The target is a DUF3347 domain-containing protein from Bacteroidota, and the sequence used here may be one domain of it. The binder is an antibody Fv, a heavy-chain variable domain paired with a light-chain one.

Target sequence: MKTLLTFIAATLISIAASAQQNVQGMLDAYLEVKDDLVKSDSRQTALHAKEFLEILGSEKSFAEKEAMLGSVRKIAQTNDIEKQRTAFAELSVMMWTLVKNAGKISYDVYYQYCPMKKAYWLSREASIKNPYYGSSMLTCGKVSDKKMK

Starting design, heavy chain then light chain: VH: DVQLQESGPSLVKPSQTLSLTCSVTGDSITRGSWSWIRKFPGNRLEYMGYVLSDGHIYYNPSLKSRISITRDTSKNQYYLDLNSVTTEDTATYYCANLQGGYWGQGTLVTVSA VL: DIVLTQSPATLSVTPGNSVSLSCRASQSVDDYLHWYQQKSHESPRLLIKYADTLESGIPSRFRGRGRGTRFRLSINSVETEDFGMYFCQQLMPQPRTFGGGTKLEIK

Folding the sequences together gives this model.
Amino acid sequence: MKTLLTFIAATLISIAASAQQNVQGMLDAYLEVKDDLVKSDSRQTALHAKEFLEILGSEKSFAEKEAMLGSVRKIAQTNDIEKQRTAFAELSVMMWTLVKNAGKISYDVYYQYCPMKKAYWLSREASIKNPYYGSSMLTCGKVSDKKMK
Amino acid sequence: DVQLQESGPSLVKPSQTLSLTCSVTGDSITRGSWSWIRKFPGNRLEYMGYVLSDGHIYYNPSLKSRISITRDTSKNQYYLDLNSVTTEDTATYYCANLQGGYWGQGTLVTVSA
Amino acid sequence: DIVLTQSPATLSVTPGNSVSLSCRASQSVDDYLHWYQQKSHESPRLLIKYADTLESGIPSRFRGRGRGTRFRLSINSVETEDFGMYFCQQLMPQPRTFGGGTKLEIK
């Protein structure tokens, strides 16, 4: 009885630790796509999104996986920056859910919001560099939530 | 291959409205963001305003009460109206995409009585 | 508004020599600075995006660098077609602003 319960608890801890590591890798890939969109570079956005697809595809099943794959695939399959930004807004909400619910991450994460676009994103910086407008409205936004290292 | 061309009057009287058209070929104006810029005598450049791809408009605060930017997607054109002009508004007016890679040839507008 | 100060106002050079143009911002614009060339009776031409990225179709003799408040445009081995006006432009806070320009002329 006690030994079996200990075995189940150790298994659950291992799954949680593995999920935390994978969230860090997915977050790193997400932030590369975000930085490309801040520079309005649709070609690099698509290339980094293809790399993100590989990282996501290697993950064991989790609740948001199929929806995130769908959003990242939309980004990877086009050079139309407005289509990329629309899918990125969907991705950002799901990415925040993963980061918020993860254990430790290796850096501070800020959940940011632009009222004009009515869309969220994640950043390592508290300062605003808007991925939906790039330099056309670079500083549009504010920090709405955060997760500290 | 995107091209822009300014058109409109070359002479406007003080207190009137300066109205310019930018005709765009080679891309849809709904896919990009589009600006008006002017160059004064003495080589000073000023961003006047722009329309973003999602339809939001930015006006330079120095012009906010006098400037209007609109677009007609069926004609693939966007427009500048500058109200209550003075001789200080004499400049070469350019339309350009917001990224700055494509510019019209510019049109000199003189404000004189 | 961000003030961009370009120096020198005029730069005289013999073709084949190299030059460097300066742009100073009144406060940090990170790397959100573009460089334009404007020849007589022409529209501005975008040369450098985001401080250091060469625009497609621009010769590799042009190089931009800088971050924050200090930026430079270098032209390695100036050619006769390079003479004209050069402007820096910031695009971080609104409104976007231009520098006063540097005239590059034949010595």

Residues are numbered sequentially along each chain as shown. The structures and the binding effects described here are all computed, and none should be taken as an experimental finding.

In the starting model, the Fv sits across a mostly polar surface. The heavy chain places Arg31 in a salt bridge with target Asp80, Ser53 in a hydrogen bond with target Glu82, and Asp54 in a hydrogen bond with target Tyr133. Its Leu52 rests on target Tyr133 and Met137, His56 on target Met116, and Leu98 on target Ser136, while Tyr50 hydrogen-bonds to the backbone of Ser136. The light chain pairs Asp30 with target Lys129 and Asp31 with target Lys39. Its Tyr32 lies over Lys39, Lys129 and Leu138, and its third CDR loop covers target Ser135 to Leu138. Each round below makes one or two swaps in the working design, meaning the best design so far.

Round 1 makes the light-chain swap Arg96Met in CDR-L3, and it is predicted to weaken binding. Arg96 hydrogen-bonds to target Ser135, through both its side chain and its backbone. Methionine cannot replace those bonds, and the model does not place it reliably. Losing polar contact with a serine probably contributes. Arg96 stays.

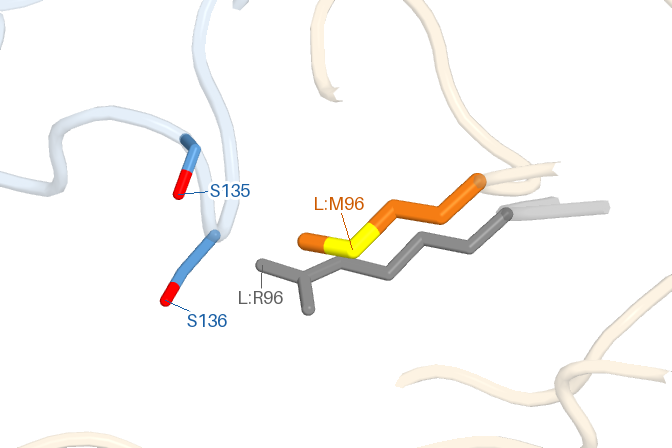
Light-chain Arg96Met beside target Ser135 and Ser136, with the old side chain in gray, the new one in orange and the target in blue. Only one of the repeated predictions is pictured each time, with dashes for its possible hydrogen bonds; the description keeps to bonds found in a majority of the models.

Round 2 tests heavy-chain Leu98Asn in CDR-H3. Predicted affinity is higher, and the swap is carried forward. Leu98 only rests against target Ser136, whereas Asn98 hydrogen-bonds to it. Nearby, heavy-chain Gln99 gains a hydrogen bond to the backbone of target Ser40, while light-chain Gln94 gives up its contact with Met137. A polar side chain probably suits this serine better than a greasy one.

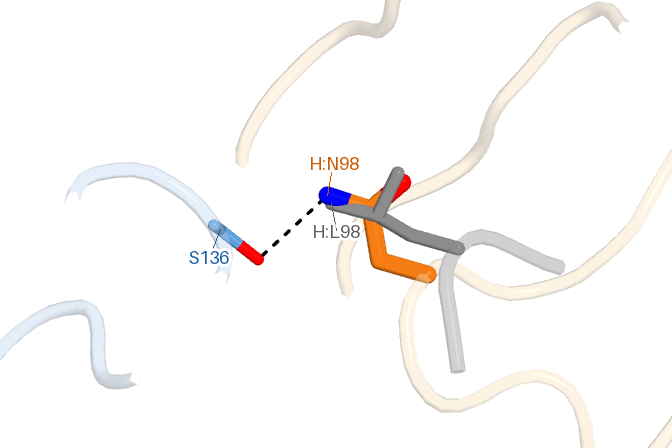
Heavy-chain Leu98Asn facing target Ser136.

Round 3 introduces heavy-chain His56Leu in CDR-H2, which underperforms the working design in silico by a wide margin. His56 lies against target Met116, and Leu56 has no dependable placement. Leucine should be at home beside methionine, so the contacts do not explain the size of the drop. His56 is kept.

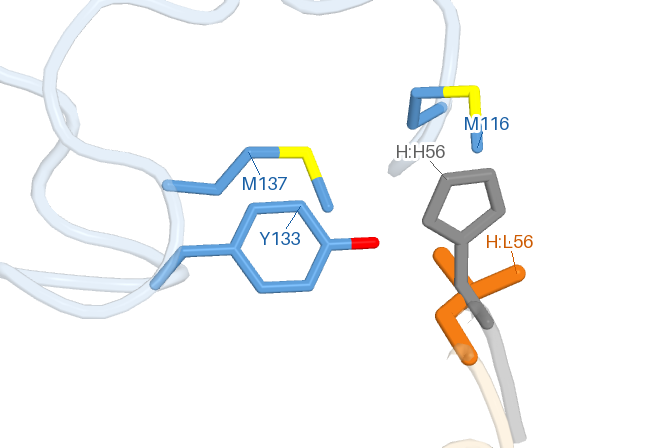
Heavy-chain His56Leu near target Met116, Tyr133 and Met137.

Round 4 brings light-chain Tyr32Phe in CDR-L1, and predicted affinity is far lower. Tyr32 covers target Val38, Lys39, Lys129 and Leu138. Phenylalanine keeps the ring and loses only the hydroxyl, yet its position in the model is uncertain. No hydrogen bond from that hydroxyl is listed, so the contacts leave the result unexplained. Tyr32 remains.

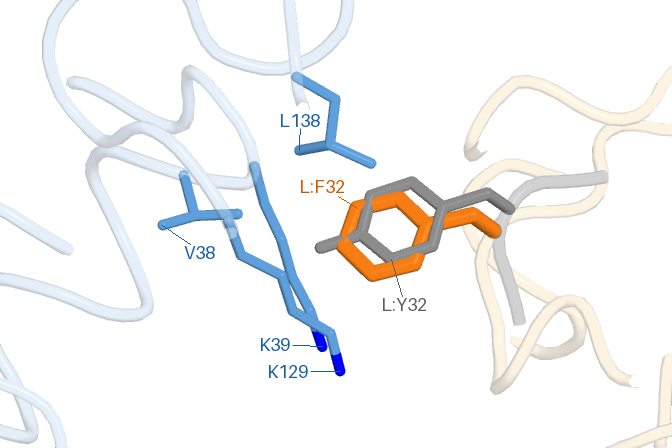
Light-chain Tyr32Phe over target Val38, Lys39, Lys129 and Leu138.

Round 5 pairs heavy-chain Tyr50Met with light-chain Asp31Tyr, and predicted binding is essentially unchanged, so neither is adopted. Met50 loses the hydrogen bond to the backbone of target Ser136 but reaches Met137. Tyr31 gives up the salt bridge with target Lys39 for a marginal touch. Light-chain Tyr50 gains a hydrogen bond to target Ser135, which may offset some of the losses. The two swaps cannot be judged separately.

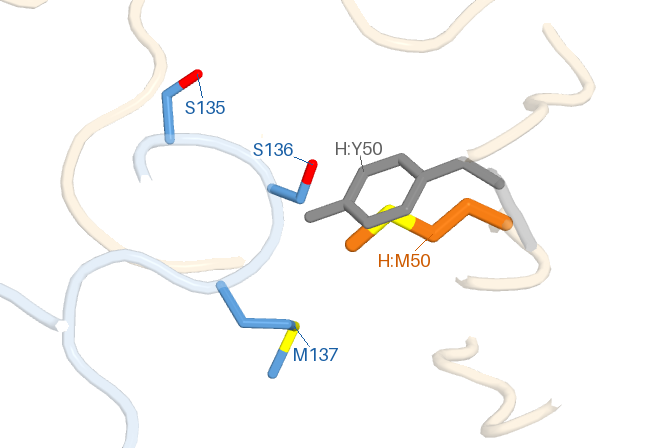
Heavy-chain Tyr50Met near target Ser135, Ser136 and Met137.

Round 6 shortens a CDR-H2 side chain with heavy-chain Leu52Val, and the swap is predicted to weaken binding. Leu52 spans target Tyr133, Ser136 and Met137, while Val52 keeps only Tyr133. Light-chain Gln94 also loses its hydrogen bond to the backbone of Ser136, despite a new bond from heavy-chain Ser33 to Ser136. The smaller side chain probably fills the site less well. Leu52 stays.

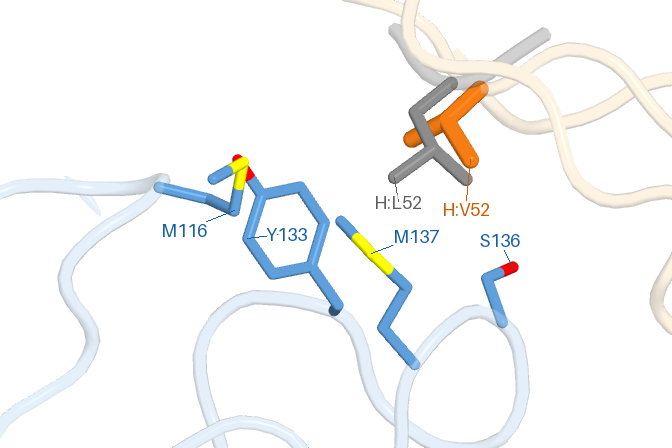
Heavy-chain Leu52Val near target Met116, Tyr133, Ser136 and Met137.

Round 7 goes the other way in size at the same position, with heavy-chain Leu52Phe. It underperforms strongly in silico. The model cannot settle the phenylalanine against target Tyr133, Ser136 and Met137, where leucine sits well. The ring may simply be too bulky here, and the working design again keeps Leu52.

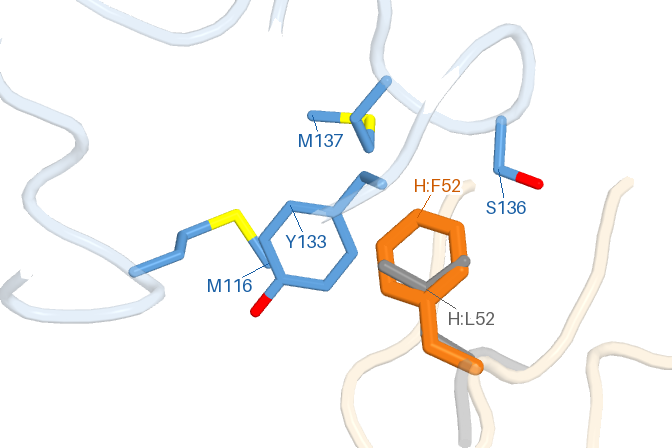
Heavy-chain Leu52Phe near target Met116, Tyr133, Ser136 and Met137.

Round 8 returns to light-chain Arg96Met, now with heavy-chain Asn98 in place. This time it outperforms the working design in silico and is carried forward. Met96 makes only slight contact with target Ser135 and Ser136, and the arginine's hydrogen bonds are gone. In exchange, heavy-chain Ser33 bonds to Ser136 and light-chain Gln94 to the backbone of Ser135. Those gains may compensate, but the contacts do not fully show why the same swap failed with Leu98.

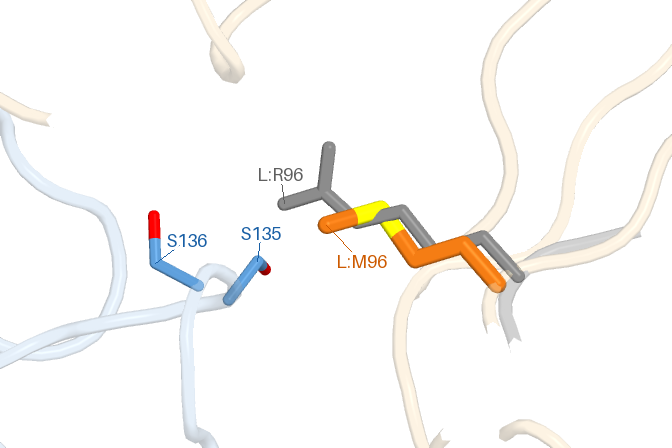
Light-chain Arg96Met beside target Ser135 and Ser136, in the design that carries heavy-chain Asn98.

Round 9 joins heavy-chain Tyr58Ser to light-chain Tyr32Lys, and predicted affinity falls steeply. Tyr58, in CDR-H2, lies against target Met137, and Tyr32 covers Val38, Lys39, Lys129 and Leu138. Neither replacement is placed with confidence. A lysine facing two target lysines would be expected to meet repulsion, though the pair does not show how much each swap costs. Both tyrosines stay.

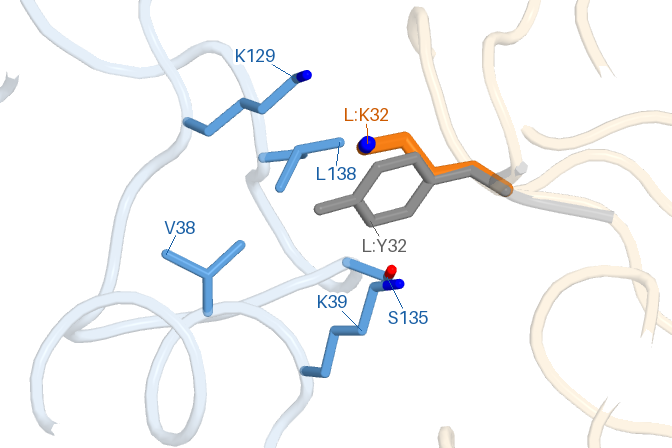
Light-chain Tyr32Lys laid onto the earlier design's pose, near target Val38, Lys39, Lys129, Ser135 and Leu138.

Round 10 repeats heavy-chain Leu52Val in the updated working design, and it is predicted to weaken binding substantially. Val52 still meets target Tyr133 and Ser136 but no longer Met137, and heavy-chain Tyr58 loses Met137 as well. His56 picks up some contact there, evidently not enough. As before, the shorter side chain probably leaves the site underfilled, and Leu52 is retained.

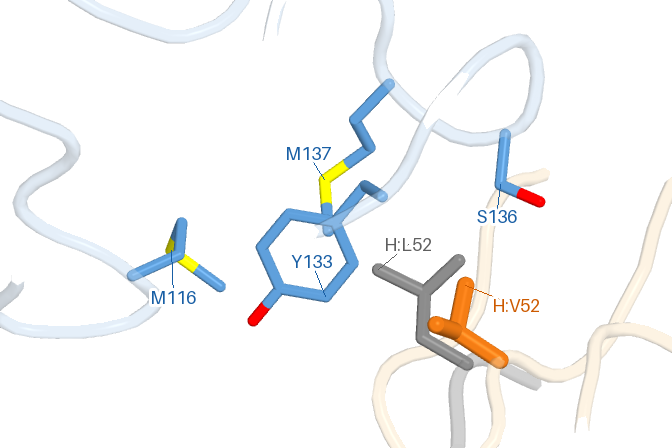
Heavy-chain Leu52Val near target Met116, Tyr133, Ser136 and Met137, in the design that carries light-chain Met96.

Round 11 replaces an acid in CDR-H2 with heavy-chain Asp54Met, which falls far behind the working design in silico. Asp54 hydrogen-bonds to target Tyr133 and lies against it. Met54 cannot form a comparable bond, and its modelled position is unreliable. The lost polar contact is a likely reason, and Asp54 stays.

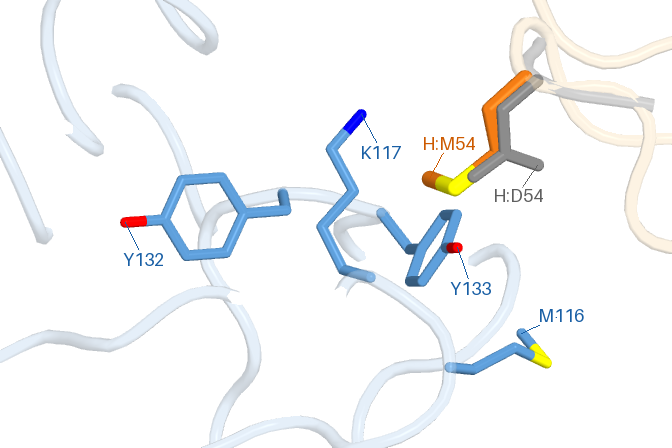
Heavy-chain Asp54Met laid onto the earlier design's pose, near target Met116, Lys117, Tyr132 and Tyr133.

Round 12 combines heavy-chain Ser33Tyr in CDR-H1 with light-chain Leu91Met in CDR-L3, and predicted affinity is lower. Tyr33 rests on target Ser136 where Ser33 had hydrogen-bonded to it. Met91 still touches Ser135 but without the backbone hydrogen bond that Leu91 makes. Heavy-chain Asn98 and Gln99 also lose their bonds to Ser136 and to the backbone of Ser40. Fewer polar contacts fit the decline, but the swaps cannot be separated, and neither is kept.

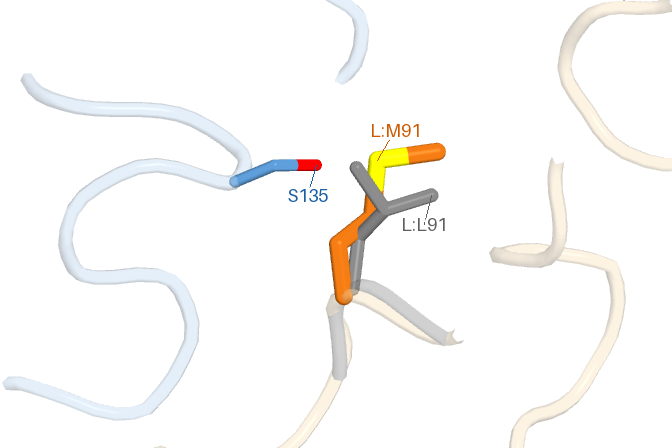
Light-chain Leu91Met beside target Ser135.

Round 13 couples heavy-chain Leu52Val with light-chain Gln94Tyr, and the pair is predicted to weaken binding severely. Gln94 hydrogen-bonds to the backbone of target Ser135 and Ser136, and neither Tyr94 nor Val52 is placed dependably. Val52 alone already scores poorly in this same design, so the share owed to Tyr94 is unknown. Leu52 and Gln94 remain.

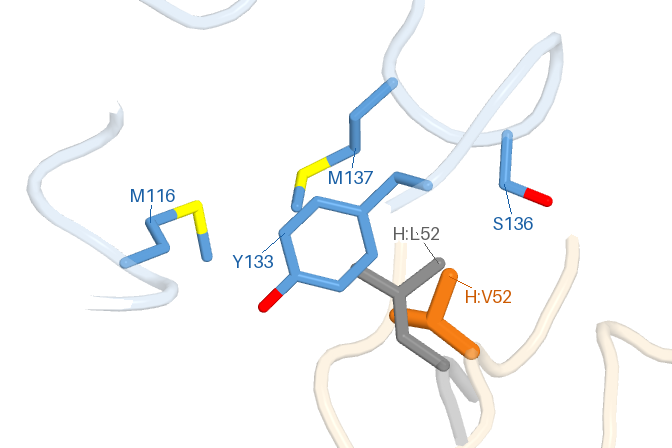
Heavy-chain Leu52Val near target Met116, Tyr133, Ser136 and Met137, from the variant that also carries light-chain Gln94Tyr.

Round 14 makes two swaps, heavy-chain Gln99Met in CDR-H3 and light-chain Pro93Thr in CDR-L3. Together they are predicted to strengthen binding, and both are carried forward. Met99 rests on target Ser40 in place of the hydrogen bond Gln99 makes to its backbone. Position 93 has no lasting target contact before or after. Two other contacts disappear, Tyr58 with Met137 and Gln94 with the backbone of Ser135, so the contacts do not account for the gain, and neither swap can claim it.

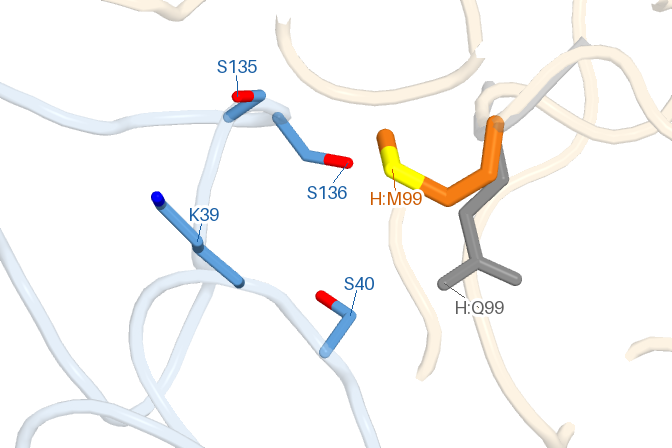
Heavy-chain Gln99Met near target Lys39, Ser40, Ser135 and Ser136.

Round 15 tries heavy-chain Met99Glu, and predicted affinity is about level with the working design, so Met99 stays. Glu99 still lies against target Ser40 and adds a hydrogen bond to it. That extra bond brings no predicted advantage, which suggests this position tolerates quite different side chains.

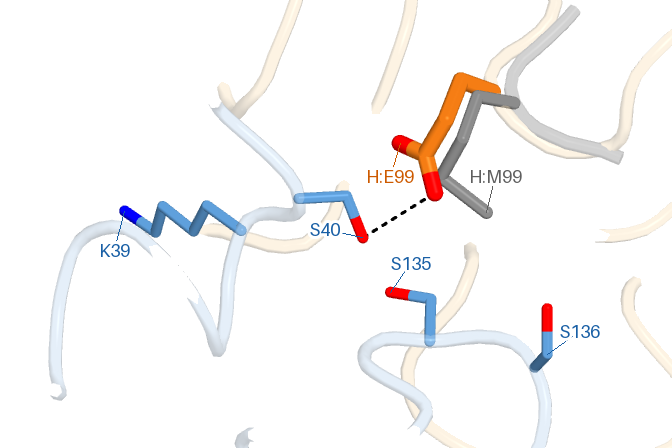
Heavy-chain Met99Glu near target Lys39, Ser40, Ser135 and Ser136.

Round 16 sets heavy-chain Asp54Ile alongside light-chain Gln94Ser, and the result is a much lower predicted affinity. Ile54 only grazes target Met116 and Tyr133, without the hydrogen bond Asp54 makes to Tyr133. Ser94 has no stable contact, whereas Gln94 bonds to the backbone of Ser136. Lost polar contacts at both sites probably matter, in unknown proportion. Neither swap is adopted.

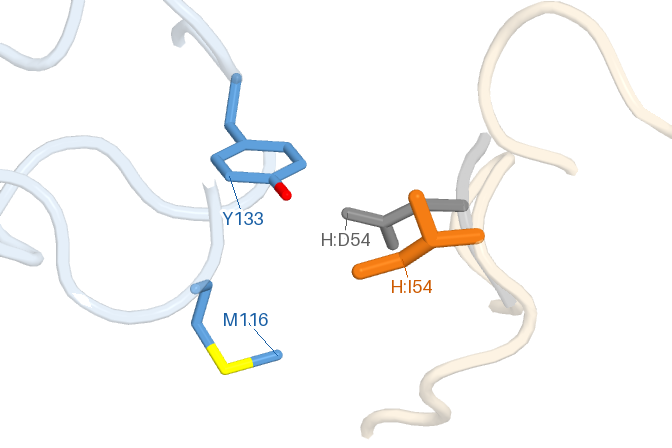
Heavy-chain Asp54Ile near target Met116 and Tyr133.

The best design overall is therefore the one from round 14, with heavy-chain Leu98Asn/Gln99Met and light-chain Arg96Met/Pro93Thr. It is predicted to bind far better than the starting design.

Best design, heavy chain then light chain: VH: DVQLQESGPSLVKPSQTLSLTCSVTGDSITRGSWSWIRKFPGNRLEYMGYVLSDGHIYYNPSLKSRISITRDTSKNQYYLDLNSVTTEDTATYYCANNMGGYWGQGTLVTVSA VL: DIVLTQSPATLSVTPGNSVSLSCRASQSVDDYLHWYQQKSHESPRLLIKYADTLESGIPSRFRGRGRGTRFRLSINSVETEDFGMYFCQQLMTQPMTFGGGTKLEIK

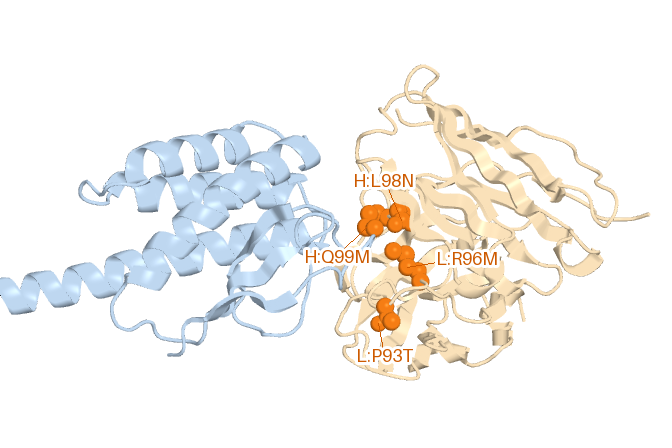
The whole complex, with the target in pale blue, the binder in pale orange and the side chains that differ from the start as orange spheres.

For this target, the predictions favor a binder that meets the serines at 135 and 136 with polar groups and fits closely around Tyr133 and Met137. On the heavy chain, position 52 calls for leucine: valine loses in every design tried, and phenylalanine fares badly too. Position 54 favors aspartate, which bonds to Tyr133; methionine fails alone and isoleucine fails in a pair. Position 56 favors histidine over leucine, for reasons the contacts leave open. Asparagine is preferred to leucine at 98, facing Ser136, while 99 appears permissive.

On the light chain, position 32 favors tyrosine. Even phenylalanine costs a great deal there, and lysine, tested only in a pair, would add positive charge beside Lys39 and Lys129. Gln94 looks worth keeping for its bonds to the serine backbone, though both of its replacements came with another damaging swap. Methionine at 96 helps only once Asn98 is present, a reminder that a rejected swap can merit a second look after its surroundings change.

The modelled salt bridges, heavy-chain Arg31 with Asp80 and light-chain Asp30 with Lys129 and Asp31 with Lys39, match charge to charge. The first two are never tested, and Asp31 is changed only in a pair that comes out level, so their importance remains an expectation. The main things to avoid are trimming or enlarging Leu52, replacing Asp54 with a greasy side chain, and altering light-chain Tyr32.